# Mutating a helical minibinder against a carboxypeptidase regulatory-like domain

Target sequence: MNNLSRTAVFSFLFASTLIANAQTLRVQILNGKNGKPVGNEHVNLFRTGDFGDLAGDRNVRGFTTDADGVITTSDISPDIHSFLISVDWHRQCNENEKVNRMAFSLAEIFSKGIVSENSCKAKVRRPAEPGTLILFVRDETFFEKMAH

Starting binder sequence: SEQERHNLEKQLKETYFMIDYLNFLIFITKKKIARYGSKIAEKVLKKLQKDLEEYIKKAKELREKLAQ

This is the structural model for those sequences.
Amino acid sequence: MNNLSRTAVFSFLFASTLIANAQTLRVQILNGKNGKPVGNEHVNLFRTGDFGDLAGDRNVRGFTTDADGVITTSDISPDIHSFLISVDWHRQCNENEKVNRMAFSLAEIFSKGIVSENSCKAKVRRPAEPGTLILFVRDETFFEKMAH
Amino acid sequence: SEQERHNLEKQLKETYFMIDYLNFLIFITKKKIARYGSKIAEKVLKKLQKDLEEYIKKAKELREKLAQ
């Protein structure tokens, strides 16, 4: 009886602590050619999921990276599954066409972390960190600036 | 049938994702038009907006089938 009651109480407290701490998303933007942070740059997160709001503009959140190339947000609701991301004037270091259509999974970020592919320079790598998305980018080319 | 309903639900999820992706592209394209004044980007925007309308219509049709 007492051991089961202690286990149940511990489980409830542990779950409450995880919920309070697991809501912060960290994204770090790195230059894929040299691994240096992309500081003081605009990042746009498009939250994706079954929202019922098809207008789109209200799903965008804007951030500015700090000196370490980092943005953080705790504005994550339970109905958000993933997000799309753009870094102004930059492209992701990924030649795989599918990455241009991929949303990043919040569940995967929080459980394992995600490190984006770095086709810009394979030797520039980072280990995954739970709670963090590491995104390798490069400057847009002249023609990419004219398109999207 | 249950399999037909699962197939329609899968199509609807894919359609919602395409709507999100198109809104994302429209946002980026509007920023480029504002910053660079690109006539190429203006043509791209019109195409994206047309595609978005078609996917919104498809989502409505799928929702109607699933409501039956």
């Amino acid at each position: 009886m007492n051991n089961l009651s202690r286990t149940a109480v511990f489980s409830f407290l542990f779950a409450s602590t995880l919920i309070a701490n697991a809501q912060t998303l960290r994204v770090q933007i790195l230059n894929g050619k040299n691994g240096k942070p992309v500081g003081n740059e605009h990042v746009n997160l498009f939250r994706t999921g079954d929202f019922g709001d098809l207008a789109g503009d209200r799903n965008v959140r804007g951030f500015t990276t700090d000196a370490d190339g980092v943005i953080t947000t705790s504005d994550i609701s339970p109905d958000i599954h993933s997000f799309l991301i753009s870094v102004d004037w930059h492209r992701q270091c990924n030649e795989n066409e599918k990455v241009n259509r991929m949303a990043f999974s919040l569940a995967e970020i929080f459980s394992k972390g995600i490190v984006s592919e770095n086709s810009c320079k394979a030797k520039v790598r980072r280990p995954a960190e739970p709670g963090t998305l590491i995104l390798f980018v490069r400057d847009e080319t002249f023609f990419e600036k004219m398109a999207h | 049938s249950e399999q037909e309903r699962h197939n329609l639900e899968k199509q609807l999820k894919e359609t919602y994702f395409m709507i999100d992706y198109l809104n994302f592209l429209i946002f980026i394209t509007k920023k480029k038009i504002a910053r660079y004044g690109s006539k190429i980007a203006e043509k791209v925007l019109k195409k994206l907006q047309k595609d978005l309308e078609e996917y919104i219509k498809k989502a409505k049709e799928l929702r109607e089938k699933l409501a039956q």

The target is a carboxypeptidase regulatory-like domain-containing protein from Acidobacteriaceae, and the binder is a 68-residue design with two helices. The site spans target strands bearing Asn44, Phe46, Val60, Leu84 and Ser86, a loop bearing Asp88 and Trp89, and the C-terminal stretch from Glu140 to His148. The binder's first helix makes most of the starting contacts.

All structures here are computer models, and every effect on binding is predicted from them rather than measured. Each mutant is compared with the template, the best design up to that point.

## The strand surface and its edges

The first mutation, F27D, puts aspartate in place of a helix 1 phenylalanine that rests on the target's Asn44, Phe46 and Val60. Carrying F27D, the binder is predicted to bind far worse than the template. No reliable bound structure emerges, probably because a short, charged side chain is costly to bury against a largely nonpolar patch.

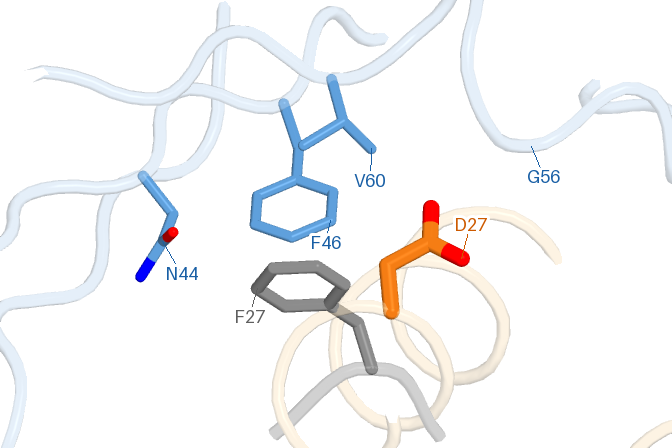
F27D beside the target's Asn44, Phe46 and Val60, with the old side chain gray, the new one orange and target residues blue. Throughout, dashed lines are the polar contacts of just the one model drawn; the description keeps to bonds found in a majority of the models.

L25Q alters a helix 1 leucine that only grazes the target's His148. The mutation is likely to be neutral for binding, and the template is kept. The glutamine lies against His148 and hydrogen-bonds to it. Elsewhere, binder Ile40 reaches target Ala147, and binder Phe17 trades target Arg101 for Ala103. The new hydrogen bond may do little more than replace one to water.

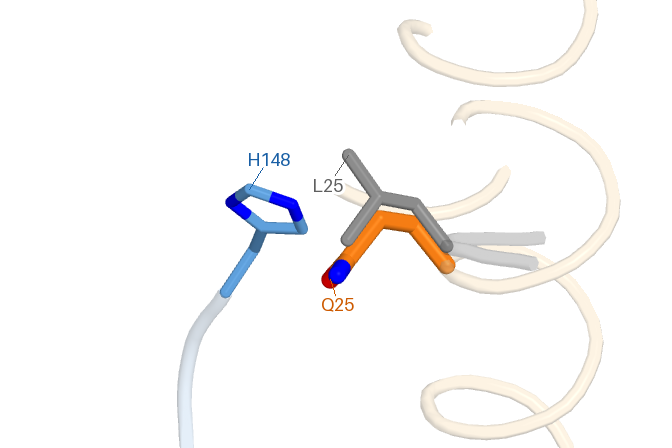
L25Q beside the target's His148.

F27V exchanges the ring lying on the target's Asn44, Phe46 and Val60 for a small, branched hydrocarbon. This mutant should bind less avidly than the template, and its placement on the target is uncertain. Valine is nonpolar but presumably too short to cover the patch.

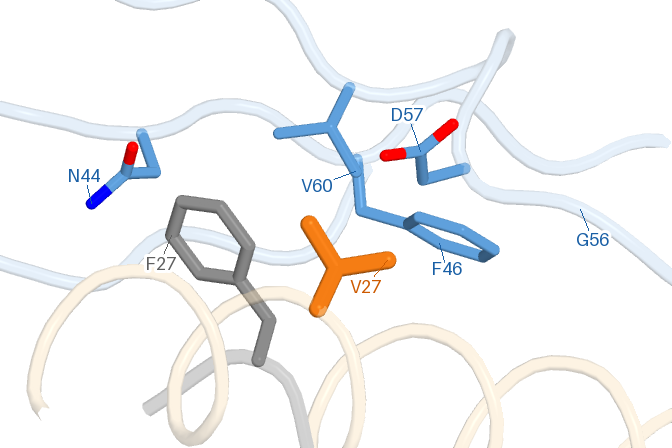
F27V with the target's Asn44, Phe46 and Val60.

L25G removes the side chain that brushes the target's His148. In this variant, the computed interaction is greatly weakened, leaving no trustworthy complex. So light a contact hardly explains the loss. Since glutamine is tolerated here, a likelier cause is that flexible glycine destabilizes the helix.

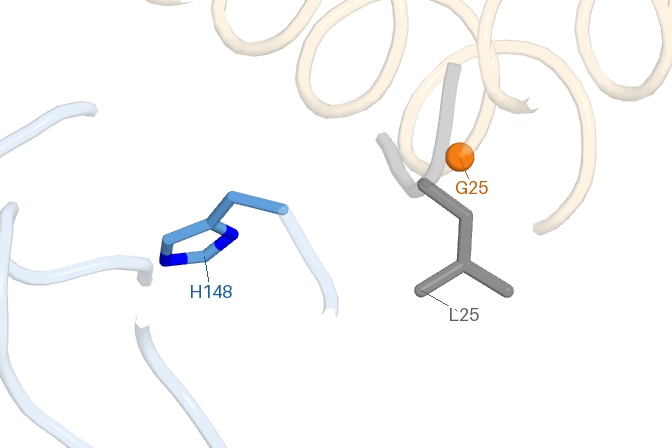
L25G near the target's His148.

K31Y replaces a helix 1 lysine that hydrogen-bonds to the target's Asn44 and forms a salt bridge with Asp88. In the prediction, the mutant looks like a large step backward, and it has no dependable binding position. Tyrosine cannot supply the charge that complements Asp88, and its rigid ring may fit poorly where a flexible chain lay.

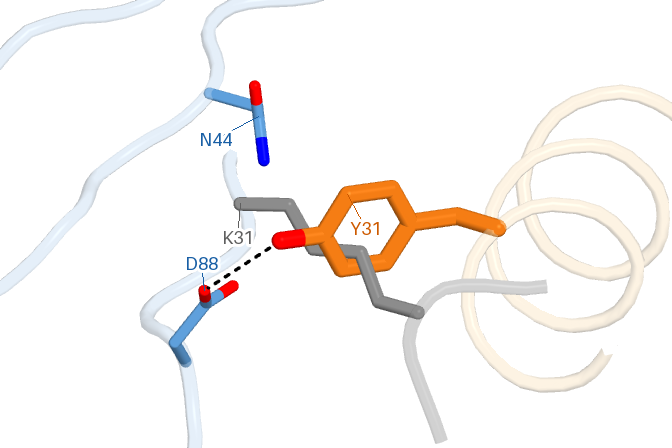
K31Y with the target's Asn44 and Asp88.

## Helix 2 and the target's C-terminal stretch

E54K reverses the charge of a helix 2 glutamate that has no lasting contact with the target. According to the prediction, E54K makes the binder better at holding the target, and this mutant becomes the template. The lysine makes no lasting contact either, so the interface does not explain the gain. Long-range electrostatics or an effect on the binder's own fold may contribute.

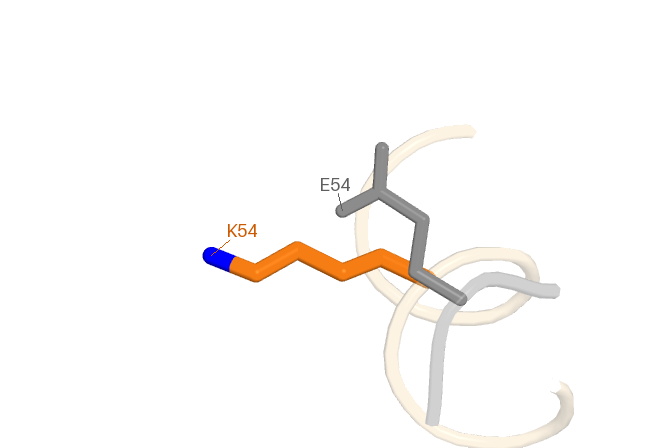
E54K, with no target residue close enough to be drawn.

A41Y greatly enlarges a helix 2 alanine that just reaches the target's Met146. With this mutation, the binder is expected to bind worse than the template. Yet the tyrosine lies along target residues Lys145 to His148 and hydrogen-bonds to the backbone of Glu144, Lys145 and His148. Binder Ser38 meanwhile loses its hydrogen bond to the Met146 backbone. The bulky ring may strain the local fit, and added contacts need not mean a better design.

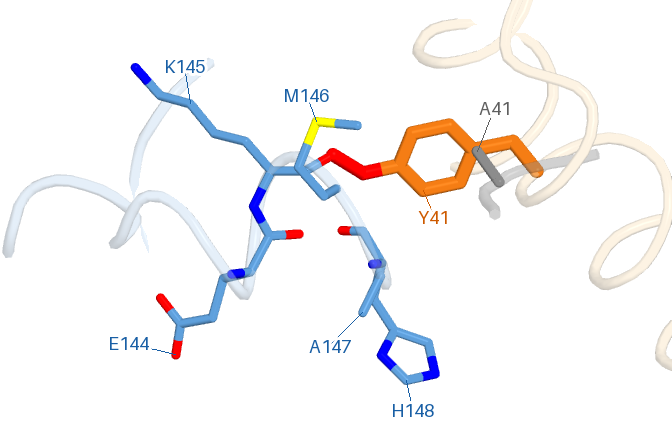
A41Y with the target's Glu144, Lys145, Met146, Ala147 and His148.

K32M removes the charge from a helix 1 lysine that forms a salt bridge with the target's Glu140, hydrogen-bonds to the Glu144 backbone and touches His148, while sitting near the like-charged Arg91. The mutation is likely to be highly detrimental to binding. The complex cannot be modelled with any certainty, which suggests that a chain of similar length cannot stand in for lysine's charged tip.

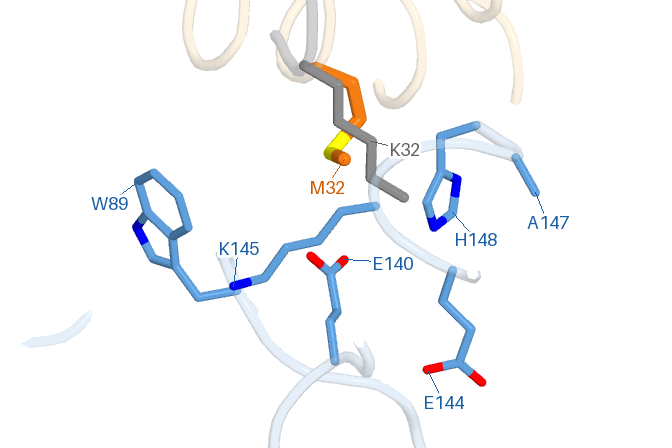
K32M among the target's Glu140, Glu144 and His148.

## The patch around target Val99

F17H changes a helix 1 phenylalanine that, in the current template, nestles against the target's Val99, Asn100 and Ala103. The mutant should bind less avidly than the template. Histidine keeps no stable hold on the target, probably because its smaller, more polar ring gains less from leaving water.

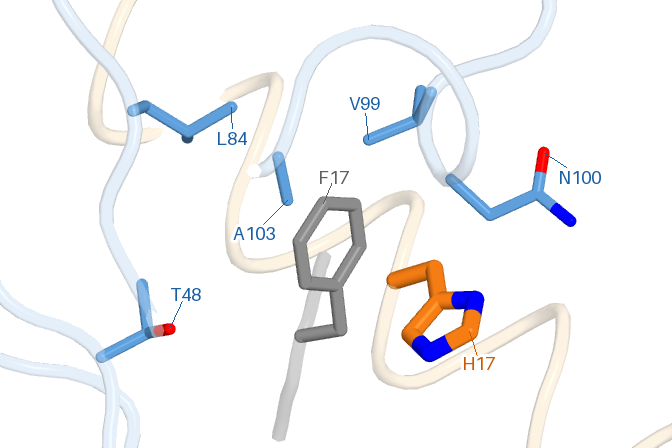
F17H near the target's Val99, Asn100 and Ala103.

## Around target Glu140

K32R keeps the positive charge at the binder position that engages the target's Glu140, Glu144 backbone and His148. In the K32R variant, the modelled interaction is weakened. Arginine retains the salt bridge and backbone hydrogen bond and remains near target Arg91, but loses contact with His148. Charge alone seems insufficient, and the broader guanidinium group may fit this space less well.

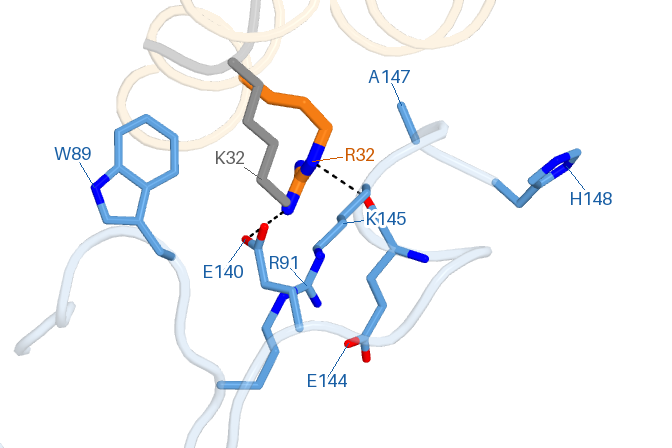
K32R with the target's Arg91, Glu140, Glu144 and His148.

K32T substitutes a short, neutral side chain for the same lysine, the partner of target Glu140. By computation, this mutant looks like a step backward. Threonine still touches His148, and binder Tyr21 picks up target Met102, but the salt bridge and the hydrogen bond to Glu144 disappear. Their loss probably outweighs the added packing.

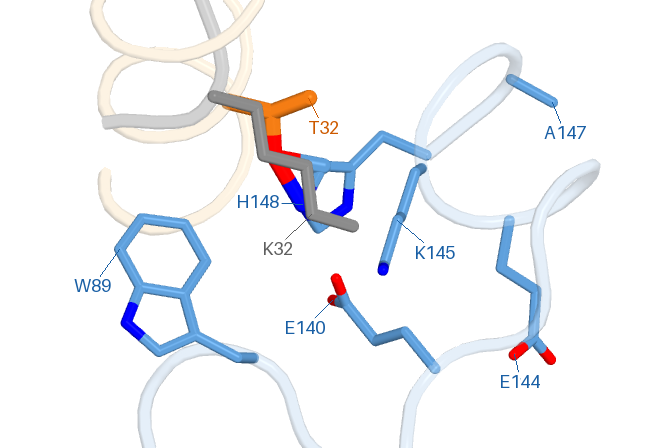
K32T with the target's Glu140, Glu144 and His148.

K32E reverses the charge that pairs with the target's Glu140 and lies near Arg91. According to the prediction, it makes the binder much worse at holding the target, and no credible complex results. Repulsion from Glu140 and the backbone carbonyl of Glu144 plausibly exceeds any attraction to Arg91.

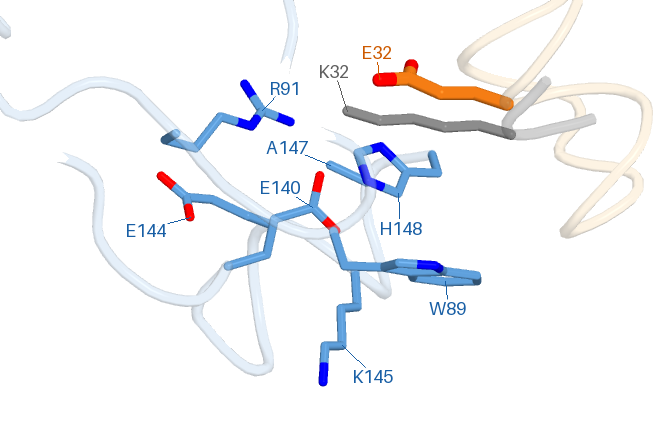
K32E with the target's Arg91, Glu140 and Glu144.

## The central strands

F27M offers a long, flexible, nonpolar chain in place of the ring that now contacts the target's Asn44 and Val60. Carrying F27M, the binder is predicted to bind far worse than the template, and its docking is left unresolved. Taken with aspartate and valine, this suggests that the patch needs a flat aromatic shape as well as hydrophobicity.

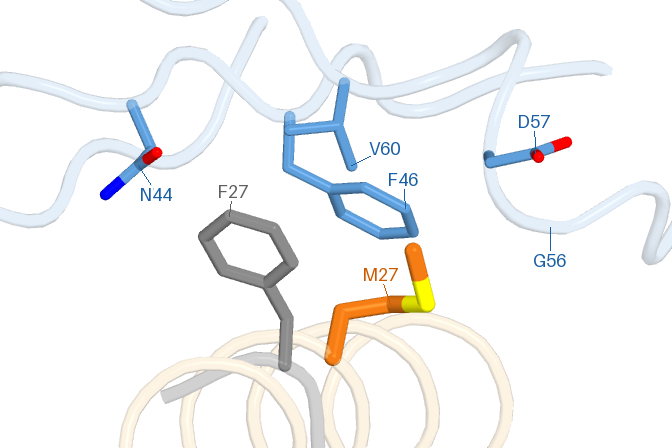
F27M with the target's Asn44, Phe46 and Val60.

I28L swaps a helix 1 isoleucine, seated against the target's Ser86, for its isomer. The mutation is likely to be severely detrimental to binding, and it yields no well-defined complex. Size and polarity are unchanged, so the position of the branch may matter in a tight fit, although the Ser86 contact alone does not account for so large an effect.

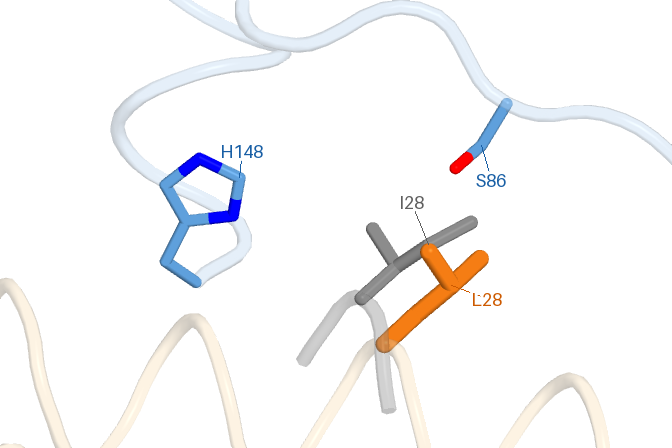
I28L beside the target's Ser86 and His148.

## Target Met146 and Trp89

A41S adds a hydroxyl to the binder alanine at the fringe of the target's Met146. This mutant should bind far less avidly than the template, and its bound arrangement is unreliable. A polar group may be unwelcome beside methionine, and serine also favors a helix less than alanine does.

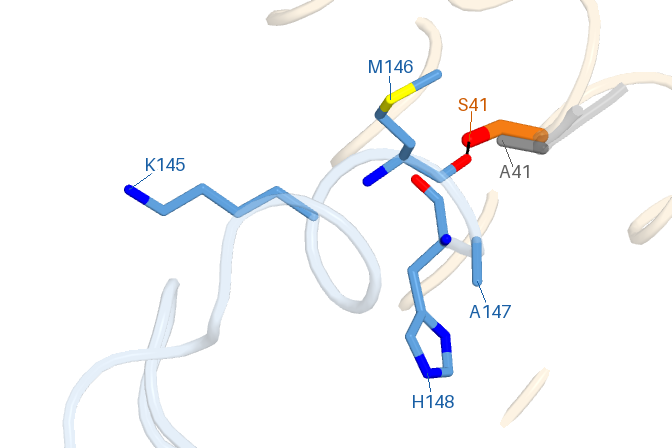
A41S near the target's Met146 and Ala147.

R35D replaces a helix 1 arginine that lies against the target's Trp89. In this variant, the predicted interaction is sharply weakened, with no convincing placement on the target. Arginine can offer an indole ring both a long chain and a cation–π interaction. Aspartate offers neither, and it may also be repelled by the neighboring target Asp88.

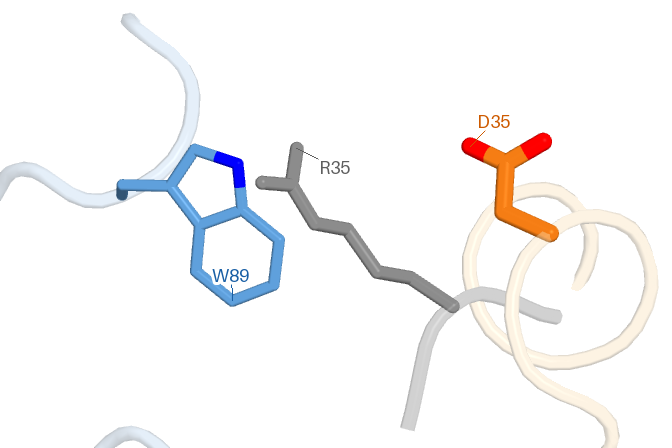
R35D beside the target's Trp89.

A41L extends the alanine that skims the target's Met146 into a branched, nonpolar side chain. The mutant looks like an improvement in predicted binding and becomes the template. Leucine fits against Met146 and Ala147, and binder Leu48 gains contact with target His148. Binder Lys32 loses its His148 contact, and binder Ser38 loses its hydrogen bond to the Met146 backbone. Because tyrosine breaks that bond too, its loss cannot alone explain the A41Y result. Leucine probably adds nonpolar surface without tyrosine's bulk or serine's polarity.

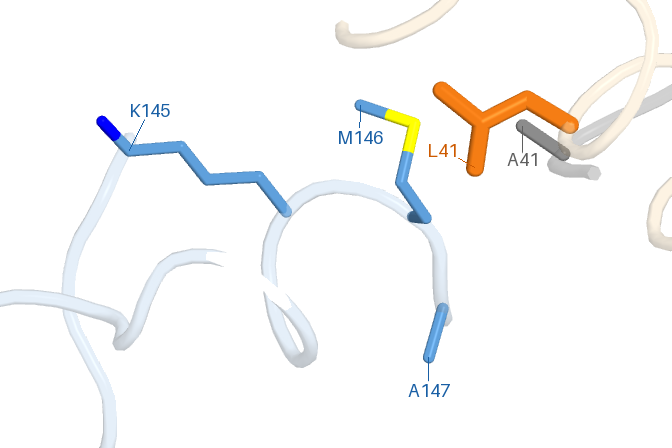
A41L with the target's Lys145, Met146 and Ala147.

## Target Leu84 and Glu140

F24M replaces a helix 1 ring that covers the target's Phe46, Leu84, Ile85 and Ser86. According to the prediction, F24M makes the binder better at holding the target, so it is carried into the template. Methionine touches only Phe46 and Leu84, but its neighbors shift. Binder Phe17 reaches Leu84 and binder Phe27 regains Phe46, while binder Asn23 loses Phe46. The slimmer, flexible chain may let the surrounding rings settle more closely onto the strands.

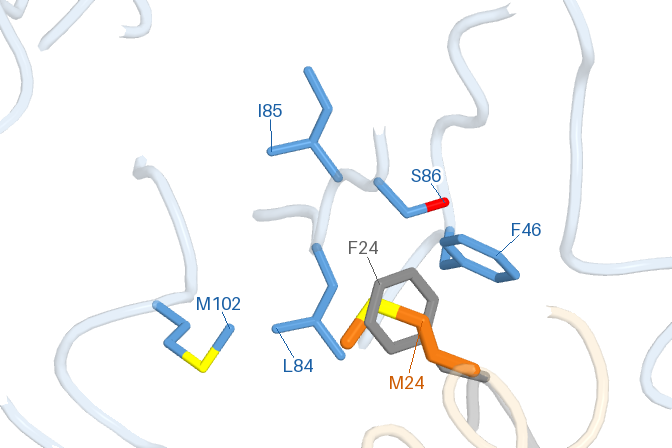
F24M with the target's Phe46, Leu84, Ile85 and Ser86.

K32G deletes the lysine side chain, which in this template pairs with the target's Glu140, lies near Arg91 and hydrogen-bonds to the backbone of Glu144 and Ala147. Carrying K32G, the binder is expected to bind worse than the template. Glycine makes only a glancing contact with target Trp89. Binder Lys31 moves against Trp89 but loses its hydrogen bond to Asn44, and binder Leu25 and Val44 both leave His148. Lysine therefore seems to help anchor the target's C-terminal stretch, though the contacts do not explain why glycine and threonine cost less than methionine.

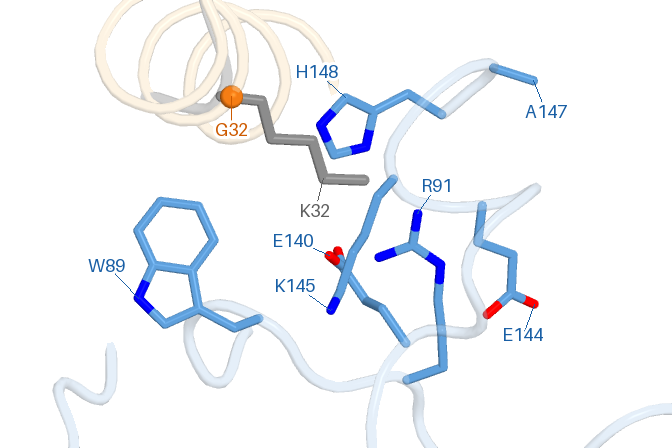
K32G with the target's Trp89, Glu140, Glu144 and Ala147.

## The resulting design

The best design overall combines E54K, A41L and F24M. It is predicted to bind far better than the starting design, and its interface is modelled with confidence.

Final binder sequence: SEQERHNLEKQLKETYFMIDYLNMLIFITKKKIARYGSKILEKVLKKLQKDLEKYIKKAKELREKLAQ

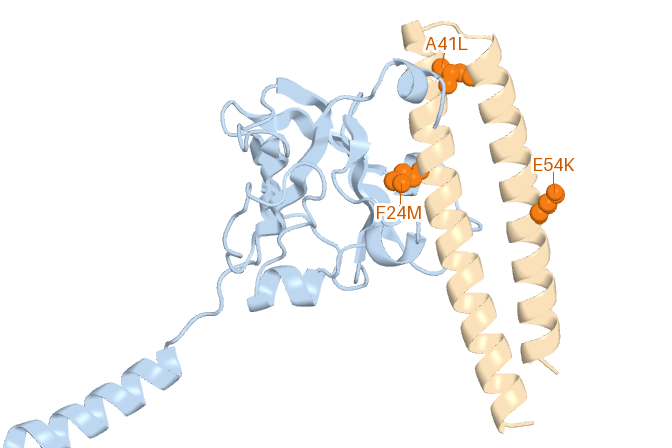
The final complex, with the target pale blue, the binder pale orange and the side chains that differ from the start shown as orange spheres.

## What this target wants from a binder

The predictions favor a nonpolar face on binder helix 1, with a particular shape at each position. Phe27 suits the target's Asn44, Phe46 and Val60, and Phe17 suits the patch formed by Leu84, Val99, Asn100 and Ala103. Methionine is preferred to phenylalanine at binder position 24, over target Phe46 and Leu84, and isoleucine to leucine at position 28, over Ser86.

Beyond this face, they favor long, positively charged side chains: Lys31 for the target's Asn44 and Asp88, Lys32 for Glu140 and the nearby backbone, and Arg35 for Trp89. At position 32, even arginine falls short of lysine. On helix 2, a medium-sized nonpolar residue, Leu41, best complements target Met146, and Lys54 is favored despite lying outside the interface.

Binder position 25 accepts leucine or glutamine, but glycine is best avoided there. The predictions also argue against acidic residues at 27, 32 and 35, valine or methionine at 27, histidine at 17, loss of the lysine at 31 or 32, and serine or a bulky tyrosine at 41.